# A nanobody against a Verrucomicrobiota response regulator

A methionine lies on one helix of the target, next to a phenylalanine, forming an oily patch among polar and charged neighbours. The target is a two-component system response regulator from Verrucomicrobiota, possibly a single domain of it, and the binder is a nanobody. Every structure and outcome here is a computational prediction, and none comes from an assay.

Target sequence: MKQRLLIVDDEPQIRELLGMFLEQKGFEIYRAGTAQECLDRVKASHPDLVVLDINLAGEDGLEVLVQIKELRPITKVVMLTGMGFLEDLLKEALNKGADGYVSKVLPMDELLAAIRRILPAA

Starting nanobody: QVQLVESGGGSVQAGGSLRLSCAASGSISGVYAYGWFRQAPGKEREGVAALDLIEDETYYANSVKGRFTVSLDNAKNTVYLQMNSLKPEDTALYYCAAVTTERNPSGELELKFYWGQGTQVTVSA

The predicted pose of the binder on its target:
Amino acid sequence: MKQRLLIVDDEPQIRELLGMFLEQKGFEIYRAGTAQECLDRVKASHPDLVVLDINLAGEDGLEVLVQIKELRPITKVVMLTGMGFLEDLLKEALNKGADGYVSKVLPMDELLAAIRRILPAA
Amino acid sequence: QVQLVESGGGSVQAGGSLRLSCAASGSISGVYAYGWFRQAPGKEREGVAALDLIEDETYYANSVKGRFTVSLDNAKNTVYLQMNSLKPEDTALYYCAAVTTERNPSGELELKFYWGQGTQVTVSA
Repeated sequence: MKQRLLIVDDEPQIRELLGMFLEQKGFEIYRAGTAQECLDRVKASHPDLVVLDINLAGEDGLEVLVQIKELRPITKVVMLTGMGFLEDLLKEALNKGADGYVSKVLPMDELLAAIRRILPAA
Repeated sequence: QVQLVESGGGSVQAGGSLRLSCAASGSISGVYAYGWFRQAPGKEREGVAALDLIEDETYYANSVKGRFTVSLDNAKNTVYLQMNSLKPEDTALYYCAAVTTERNPSGELELKFYWGQGTQVTVSA
């Protein structure tokens, strides 16, 4: 059974690009464009891991991270950021329970490597 | 800045083929991926195919796997989408995209998508 990933980003082109990439790597992909869609999907579909953009069209992805962990502490979360500056955001994400942190401006294989480190093959 | 010009769209019967072209110019040395996206009336723009220049890999939406092929002619800086076994549900406006990383006004890196104007593909039953 394929491991289930939820991709949360407000930009459809990014969701679609990452979705095609990860689907080809053997994952089952769910998508959300807002914080509320993300939380609804976590409740309904119980993804194994959420790829969560820190900035969701003005919504704070770090607050969504906290809410995911409150709903389902076992759900893994990798934060996705467009920024090259990582220090303060990384510490804050880890303090809020993130399982990984990746810049989306890096090659997509960096995200895959983070996911595979967090979700070992079944 | 990257400029993209699509061509090759048109009308075709179901089961037919079309080849879309996307000529890229401008600051293309910074492009690390090209993609084809499509948008049918009343739907969100969806990904169709992508070419990752860093890993030299191609990716496809499940709905087009085995029927569509994306490729790049480096000499012409032209991205192609070969579309075979076309179905009416493939009817859409097709866009080429180029993906770069650029700094925004606050100095942060972000992904930048450059888009063509789109080329129409219409597949009749």

Numbering runs sequentially along each chain, without an antibody numbering scheme. The methionine is the target's M20, on a helical stretch from Q13 to K25. The site also includes a loop from K104 to P107, the helical residues M108 and D109, and a second loop around M83. All mutations are in the binder, and each trial is made on and compared with the working design, the best one so far.

## CDR1 and CDR2

Trial 1. Does the binder attach to the target better after E55R?

Prediction: No, about as before. In CDR2, E55 sits close to the target's D109, acid beside acid. Arginine turns this into a salt bridge and reaches the target's F21, but the binder's I54 loses touch with the target's P107. The changes may offset each other, or an exposed salt bridge may be worth little in water. The starting sequence remains the working design.

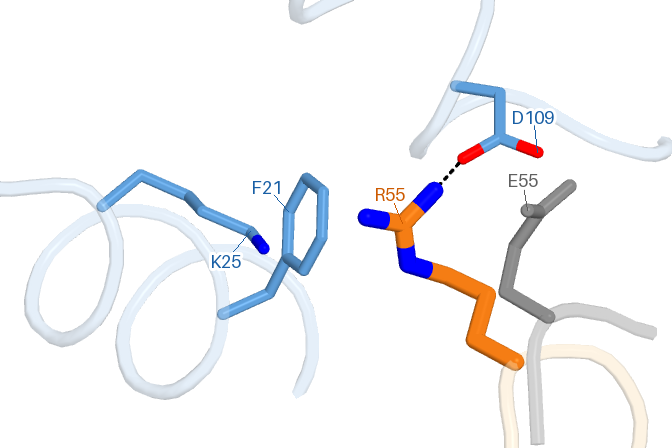
E55R near the target's F21, K25 and D109, with the old side chain gray, the new one orange and target residues blue. In every panel, a dashed line is a polar contact in that particular model; the text goes by what most predictions agree on, which may be fewer bonds.

Trial 2. Would Y32K be a gain or a loss for binding?

Prediction: A gain. The CDR1 tyrosine only grazes the target's K104, whereas lysine hydrogen-bonds to the backbone of the target's V105. A long, flexible donor seems to suit this loop, even though the binder's L111 slips off the target's I14. Y32K joins the working design.

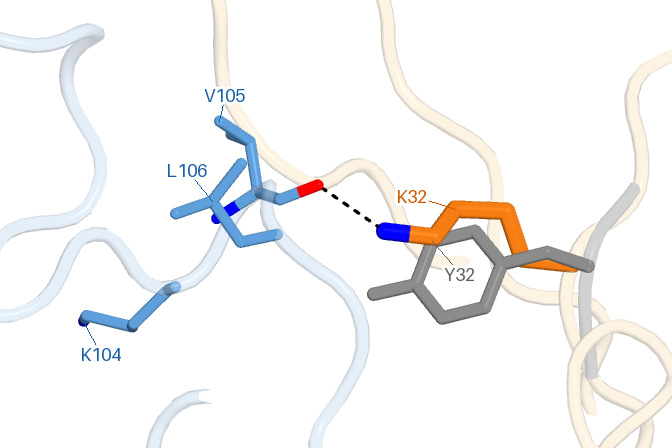
Y32K beside the target's K104, V105 and L106.

Trial 3. Would the Y59E variant bind better or worse than the working design?

Prediction: Far worse. Y59, in CDR2, rests against the target's M20, F21, Q24 and M108. With glutamate, no reliable complex emerges. The likely cause is the exchange of a broad ring for a charge that would be costly to bury in this largely nonpolar patch. Y59 stays.

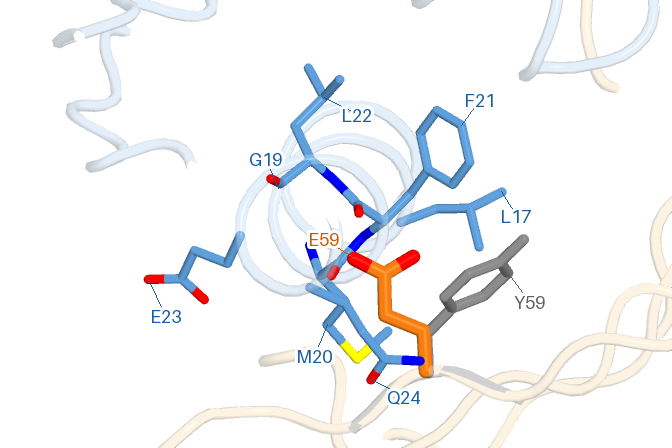
Y59E laid onto the earlier design's pose, with the target's L17 and G19 through Q24.

Trial 4. Does Y59K raise, lower or preserve binding?

Prediction: It lowers binding sharply. The ring's contacts around the target's M20 and F21 again give way to an uncertain binding arrangement. Since both charges fare badly, the sign is probably not the issue, and lysine's slender chain is a poor substitute for a flat ring. The mutation is dropped.

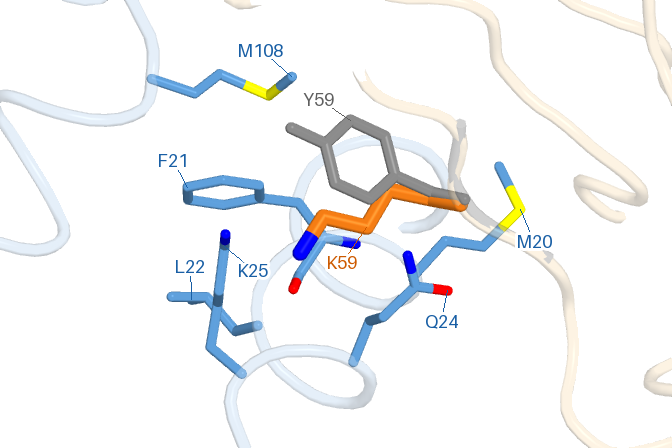
Y59K laid onto the earlier design's pose, near the target's M20, F21, Q24, K25 and M108.

## CDR2 and CDR3

Trial 5. What happens to binding with I54L and L109F together?

Prediction: It likely goes down. In CDR2, leucine meets the target's P107 just as isoleucine does. In CDR3, L109 leans on the target's V105 and shares a backbone hydrogen bond with its G84. Phenylalanine loses that bond and merely brushes G82, M83, G84 and V105. This suggests a ring that fits poorly between the loops, but neither mutation is tested alone. Both are dropped.

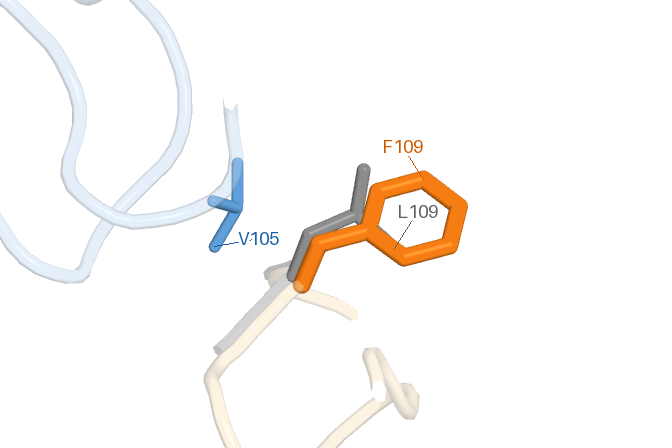
L109F beside the target's V105.

Trial 6. Is binding preserved in the Y59S variant?

Prediction: No, it is reduced. Serine still touches the target's M20 but falls short of F21, Q24 and M108. The setback is milder than with glutamate or lysine, perhaps because leaving the patch uncovered costs less than pushing a charge into it. The working design keeps Y59.

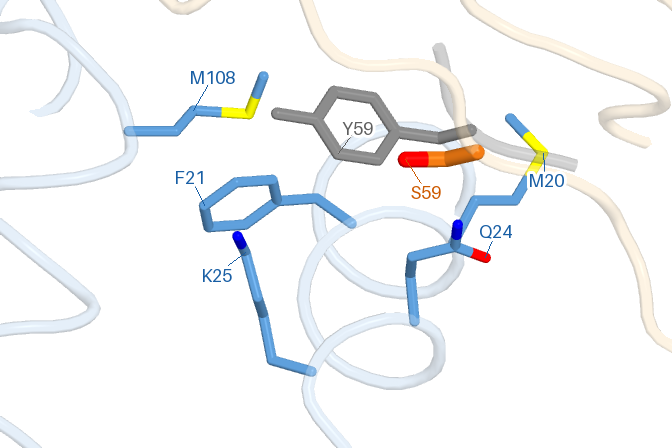
Y59S with the target's M20, F21, Q24, K25 and M108.

Trial 7. Does the binder attach better after F113Q?

Prediction: No, it attaches far less well. F113, in CDR3, lies against the target's Q13 and I14 at the start of the helix. With glutamine, the binder cannot be placed with confidence. A flexible, polar amide presumably cannot replace the ring's broad nonpolar face. F113 is retained.

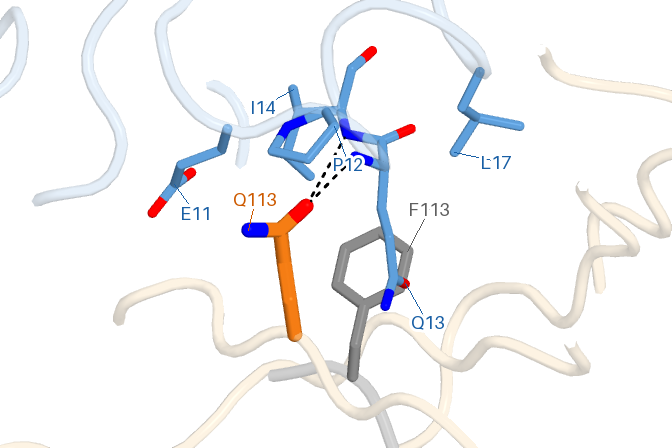
F113Q near the target's E11, P12, Q13, I14 and L17.

Trial 8. Would E55R combined with T101D be a gain or a loss?

Prediction: Neither. R55 forms a salt bridge with the target's D109 and touches P107, while the binder's E57 no longer crowds D109. In CDR3, aspartate meets the target's V105 as threonine does. The binder's K32 and V99 gain contact with the target's L106, and its E108 with M83, but K32 loses its hydrogen bond to V105. Gains and losses may cancel, and neither mutation is kept.

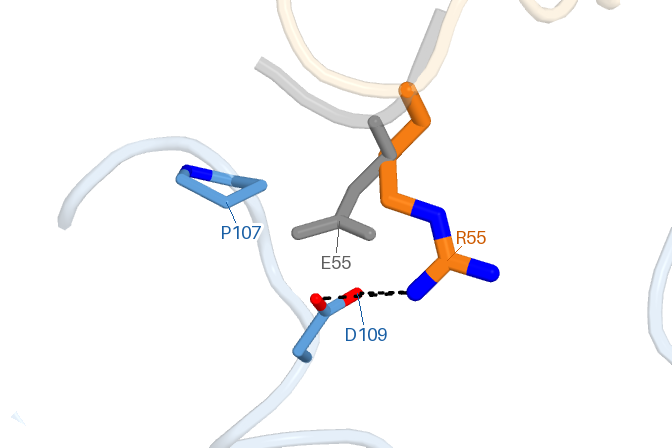
E55R with the target's P107 and D109.

Trial 9. Would the E108R variant bind better or worse than the working design?

Prediction: Worse. E108, in CDR3, only skims the target's M83 and L86, while arginine settles more closely against M83. The contacts do not explain the decline. E108 stays.

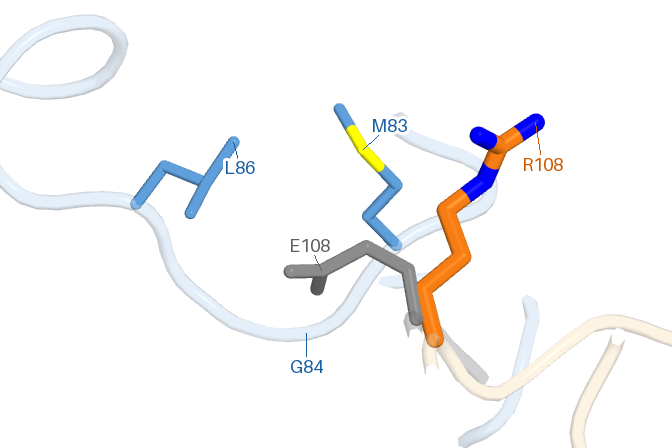
E108R near the target's M83, G84 and L86.

Trial 10. Does F113L raise, lower or preserve binding?

Prediction: It lowers binding greatly. With leucine replacing the ring against the target's Q13 and I14, no dependable pose is found. Leucine is hydrophobic yet fares badly, like glutamine, so the size and flat shape of phenylalanine probably matter. The working design is unchanged.

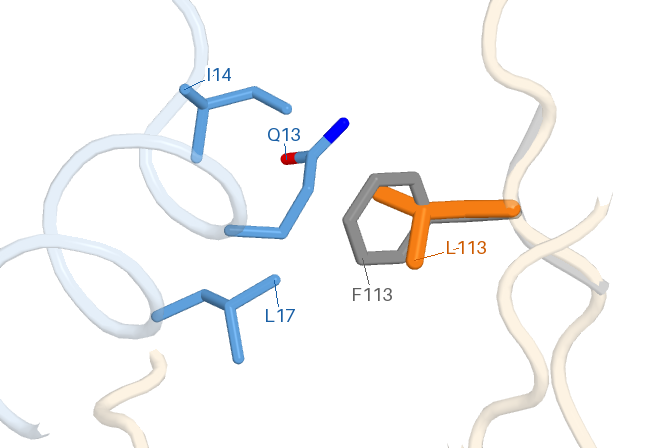
F113L laid onto the earlier design's pose, with the target's Q13, I14 and L17.

## Around the target's V105 loop

Trial 11. What happens to binding with A50L and L111W together?

Prediction: It likely goes down. Position 50, in CDR2, stays at the fringe of the target's L17 and M20, and now of M108. In CDR3, L111 touches the target's K104 and V105, and tryptophan extends this to I14, L17, L18, L106 and M108. Nearby binder residues also gain contacts, but K32 loses its hydrogen bond to V105. The added bulk may disturb the fit, though the two mutations cannot be judged separately. Both are discarded.

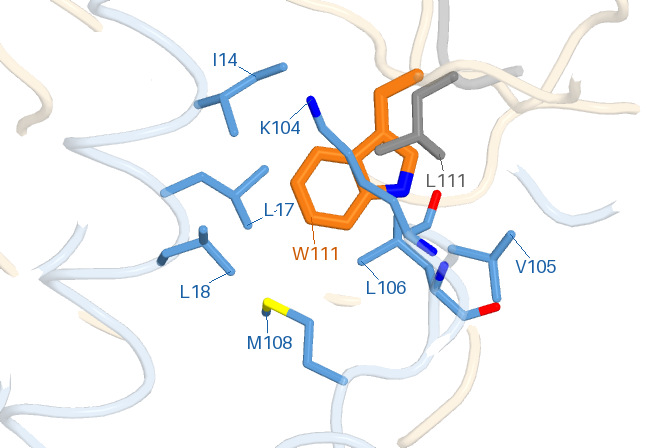
L111W among the target's I14, L17, L18, K104, V105, L106 and M108.

Trial 12. Is binding preserved with K32I and Y34F together?

Prediction: No, it is greatly reduced. Isoleucine cannot make lysine's hydrogen bond to the target's V105 backbone and finds no lasting contact instead. Position 34, also in CDR1, has no consistent contact with the target as either tyrosine or phenylalanine. This trial alone cannot divide the loss between them, and neither is kept.

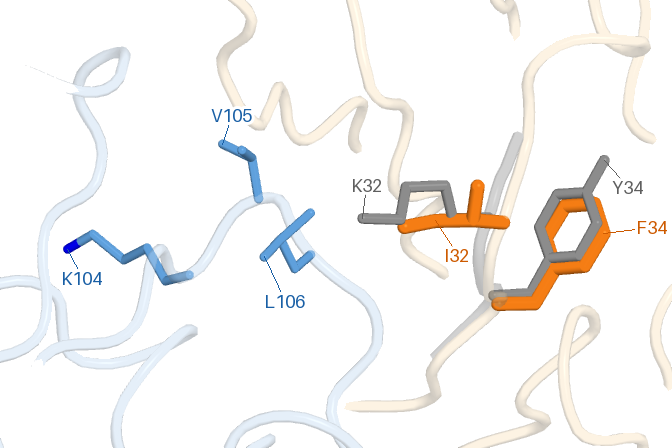
K32I and Y34F, shown with the target's K104, V105 and L106.

Trial 13. Does the binder attach better after K32I alone?

Prediction: No, it attaches less well. The hydrogen bond to the target's V105 again vanishes without replacement, supporting the value of a donor that can reach the backbone. The decline is smaller than in trial 12, so Y34F appears to add harm there, possibly because the tyrosine hydroxyl supports the binder's own structure. K32 stays.

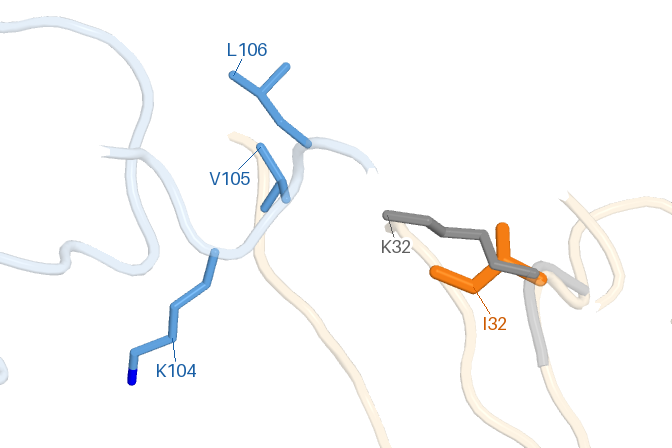
K32I beside the target's K104, V105 and L106.

Trial 14. Would I54Y combined with T101V be a gain or a loss?

Prediction: A gain. Both positions keep their target partners, P107 for 54 and V105 for 101. Aromatic rings often stack well on proline, and valine swaps threonine's hydroxyl for a methyl beside a nonpolar side chain. The binder's K32 also shifts its hydrogen bond from the backbone of the target's V105 to that of L106. Either mutation or both could be responsible, and both enter the working design.

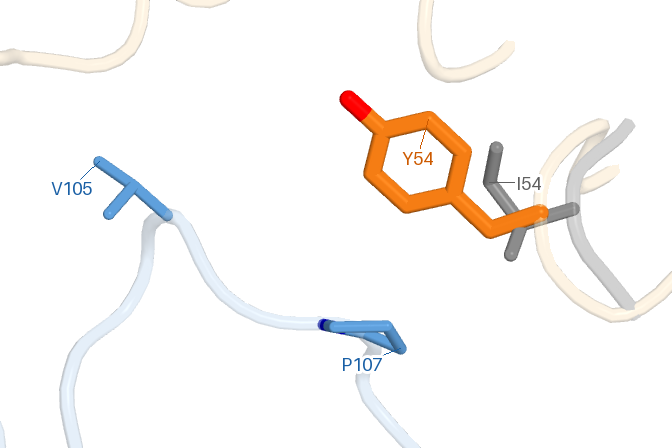
I54Y with the target's V105 and P107.

## Around the target's F21

Trial 15. Would the Y59H variant bind better or worse than the working design?

Prediction: Far worse. When histidine replaces the tyrosine against the target's M20, F21, Q24 and M108, no convincing complex forms. Its ring is aromatic but smaller and more polar, which suggests that aromaticity alone does not satisfy this patch. Y59 remains.

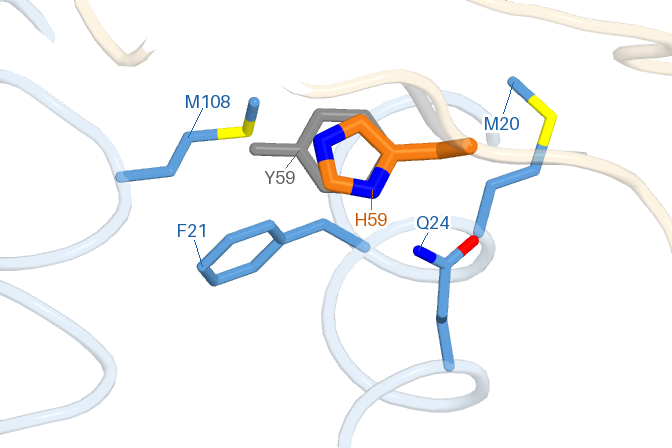
Y59H near the target's M20, F21, Q24 and M108.

Trial 16. Does E55L raise, lower or preserve binding?

Prediction: It raises binding. Leucine removes the negative charge beside the target's D109, stays in contact with that residue and reaches F21. The binder's E57 no longer crowds D109, and K32 regains its hydrogen bond to the target's V105. Arginine also removes the repulsion but brings no predicted gain, so the benefit may lie in placing an uncharged, nonpolar side chain beside F21. E55L joins the working design.

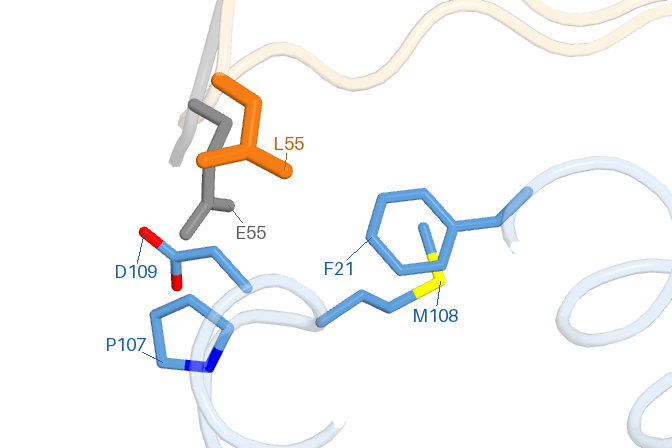
E55L with the target's F21, P107, M108 and D109.

Trial 17. What happens to binding in the Y59F variant?

Prediction: It likely stays put. Phenylalanine keeps the contacts with the target's M20, F21, Q24 and M108, and the binder's D52 now also touches M108. The hydroxyl seems dispensable, leaving the large hydrophobic ring as the feature that matters. With no clear advantage to switching, Y59 stays.

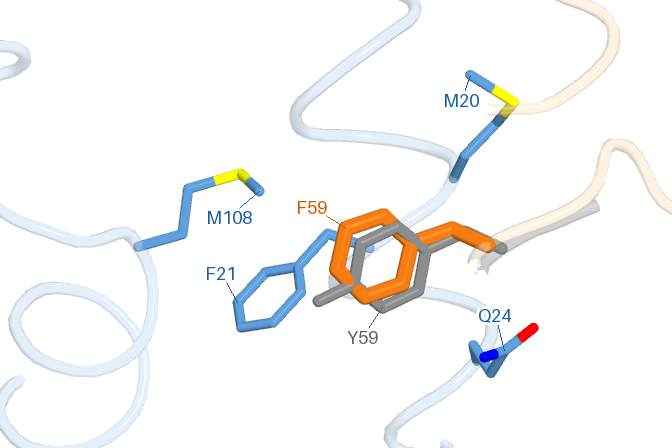
Y59F against the target's M20, F21, Q24 and M108.

## What this target wants

The best design carries Y32K, I54Y, E55L and T101V. It is predicted to bind far better than the starting nanobody, with a confidently modelled interface.

Final sequence: QVQLVESGGGSVQAGGSLRLSCAASGSISGVKAYGWFRQAPGKEREGVAALDLYLDETYYANSVKGRFTVSLDNAKNTVYLQMNSLKPEDTALYYCAAVTVERNPSGELELKFYWGQGTQVTVSA

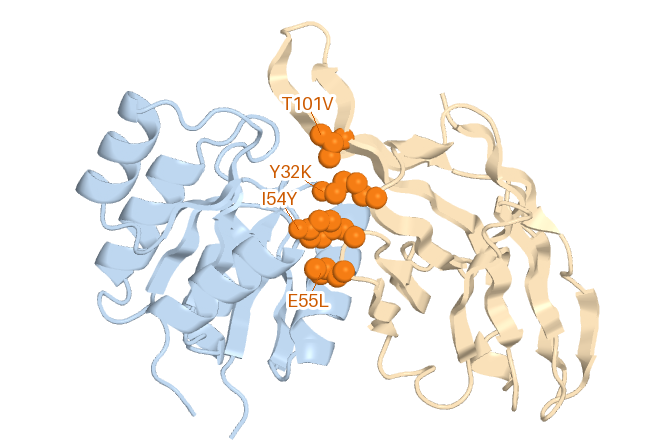
The final complex, with the target pale blue, the binder pale orange and side chains that differ from the start as orange spheres.

The predictions favor two aromatic anchors on the binder: tyrosine or phenylalanine at 59, against the target's M20, F21, Q24 and M108, and phenylalanine at 113, against Q13 and I14. They also favor lysine at 32, bonding to the backbone of the target's V105 loop, and leucine at 55, beside F21 and D109. Tyrosine at 54 and valine at 101, meeting the target's P107 and V105, are favored as a pair. The binder's framework and its E57 and T58 add further contacts along the helix, but no trial changes them.

The predictions argue against charged, small or polar replacements at 59, glutamine or leucine at 113, isoleucine at 32 and arginine at 108. More tentatively, since these changes appear only in pairs, they favor keeping the hydroxyl of Y34 and avoiding aromatic bulk in place of L109 and L111. On this surface, an extra salt bridge or a wider spread of contacts does not by itself improve predicted binding.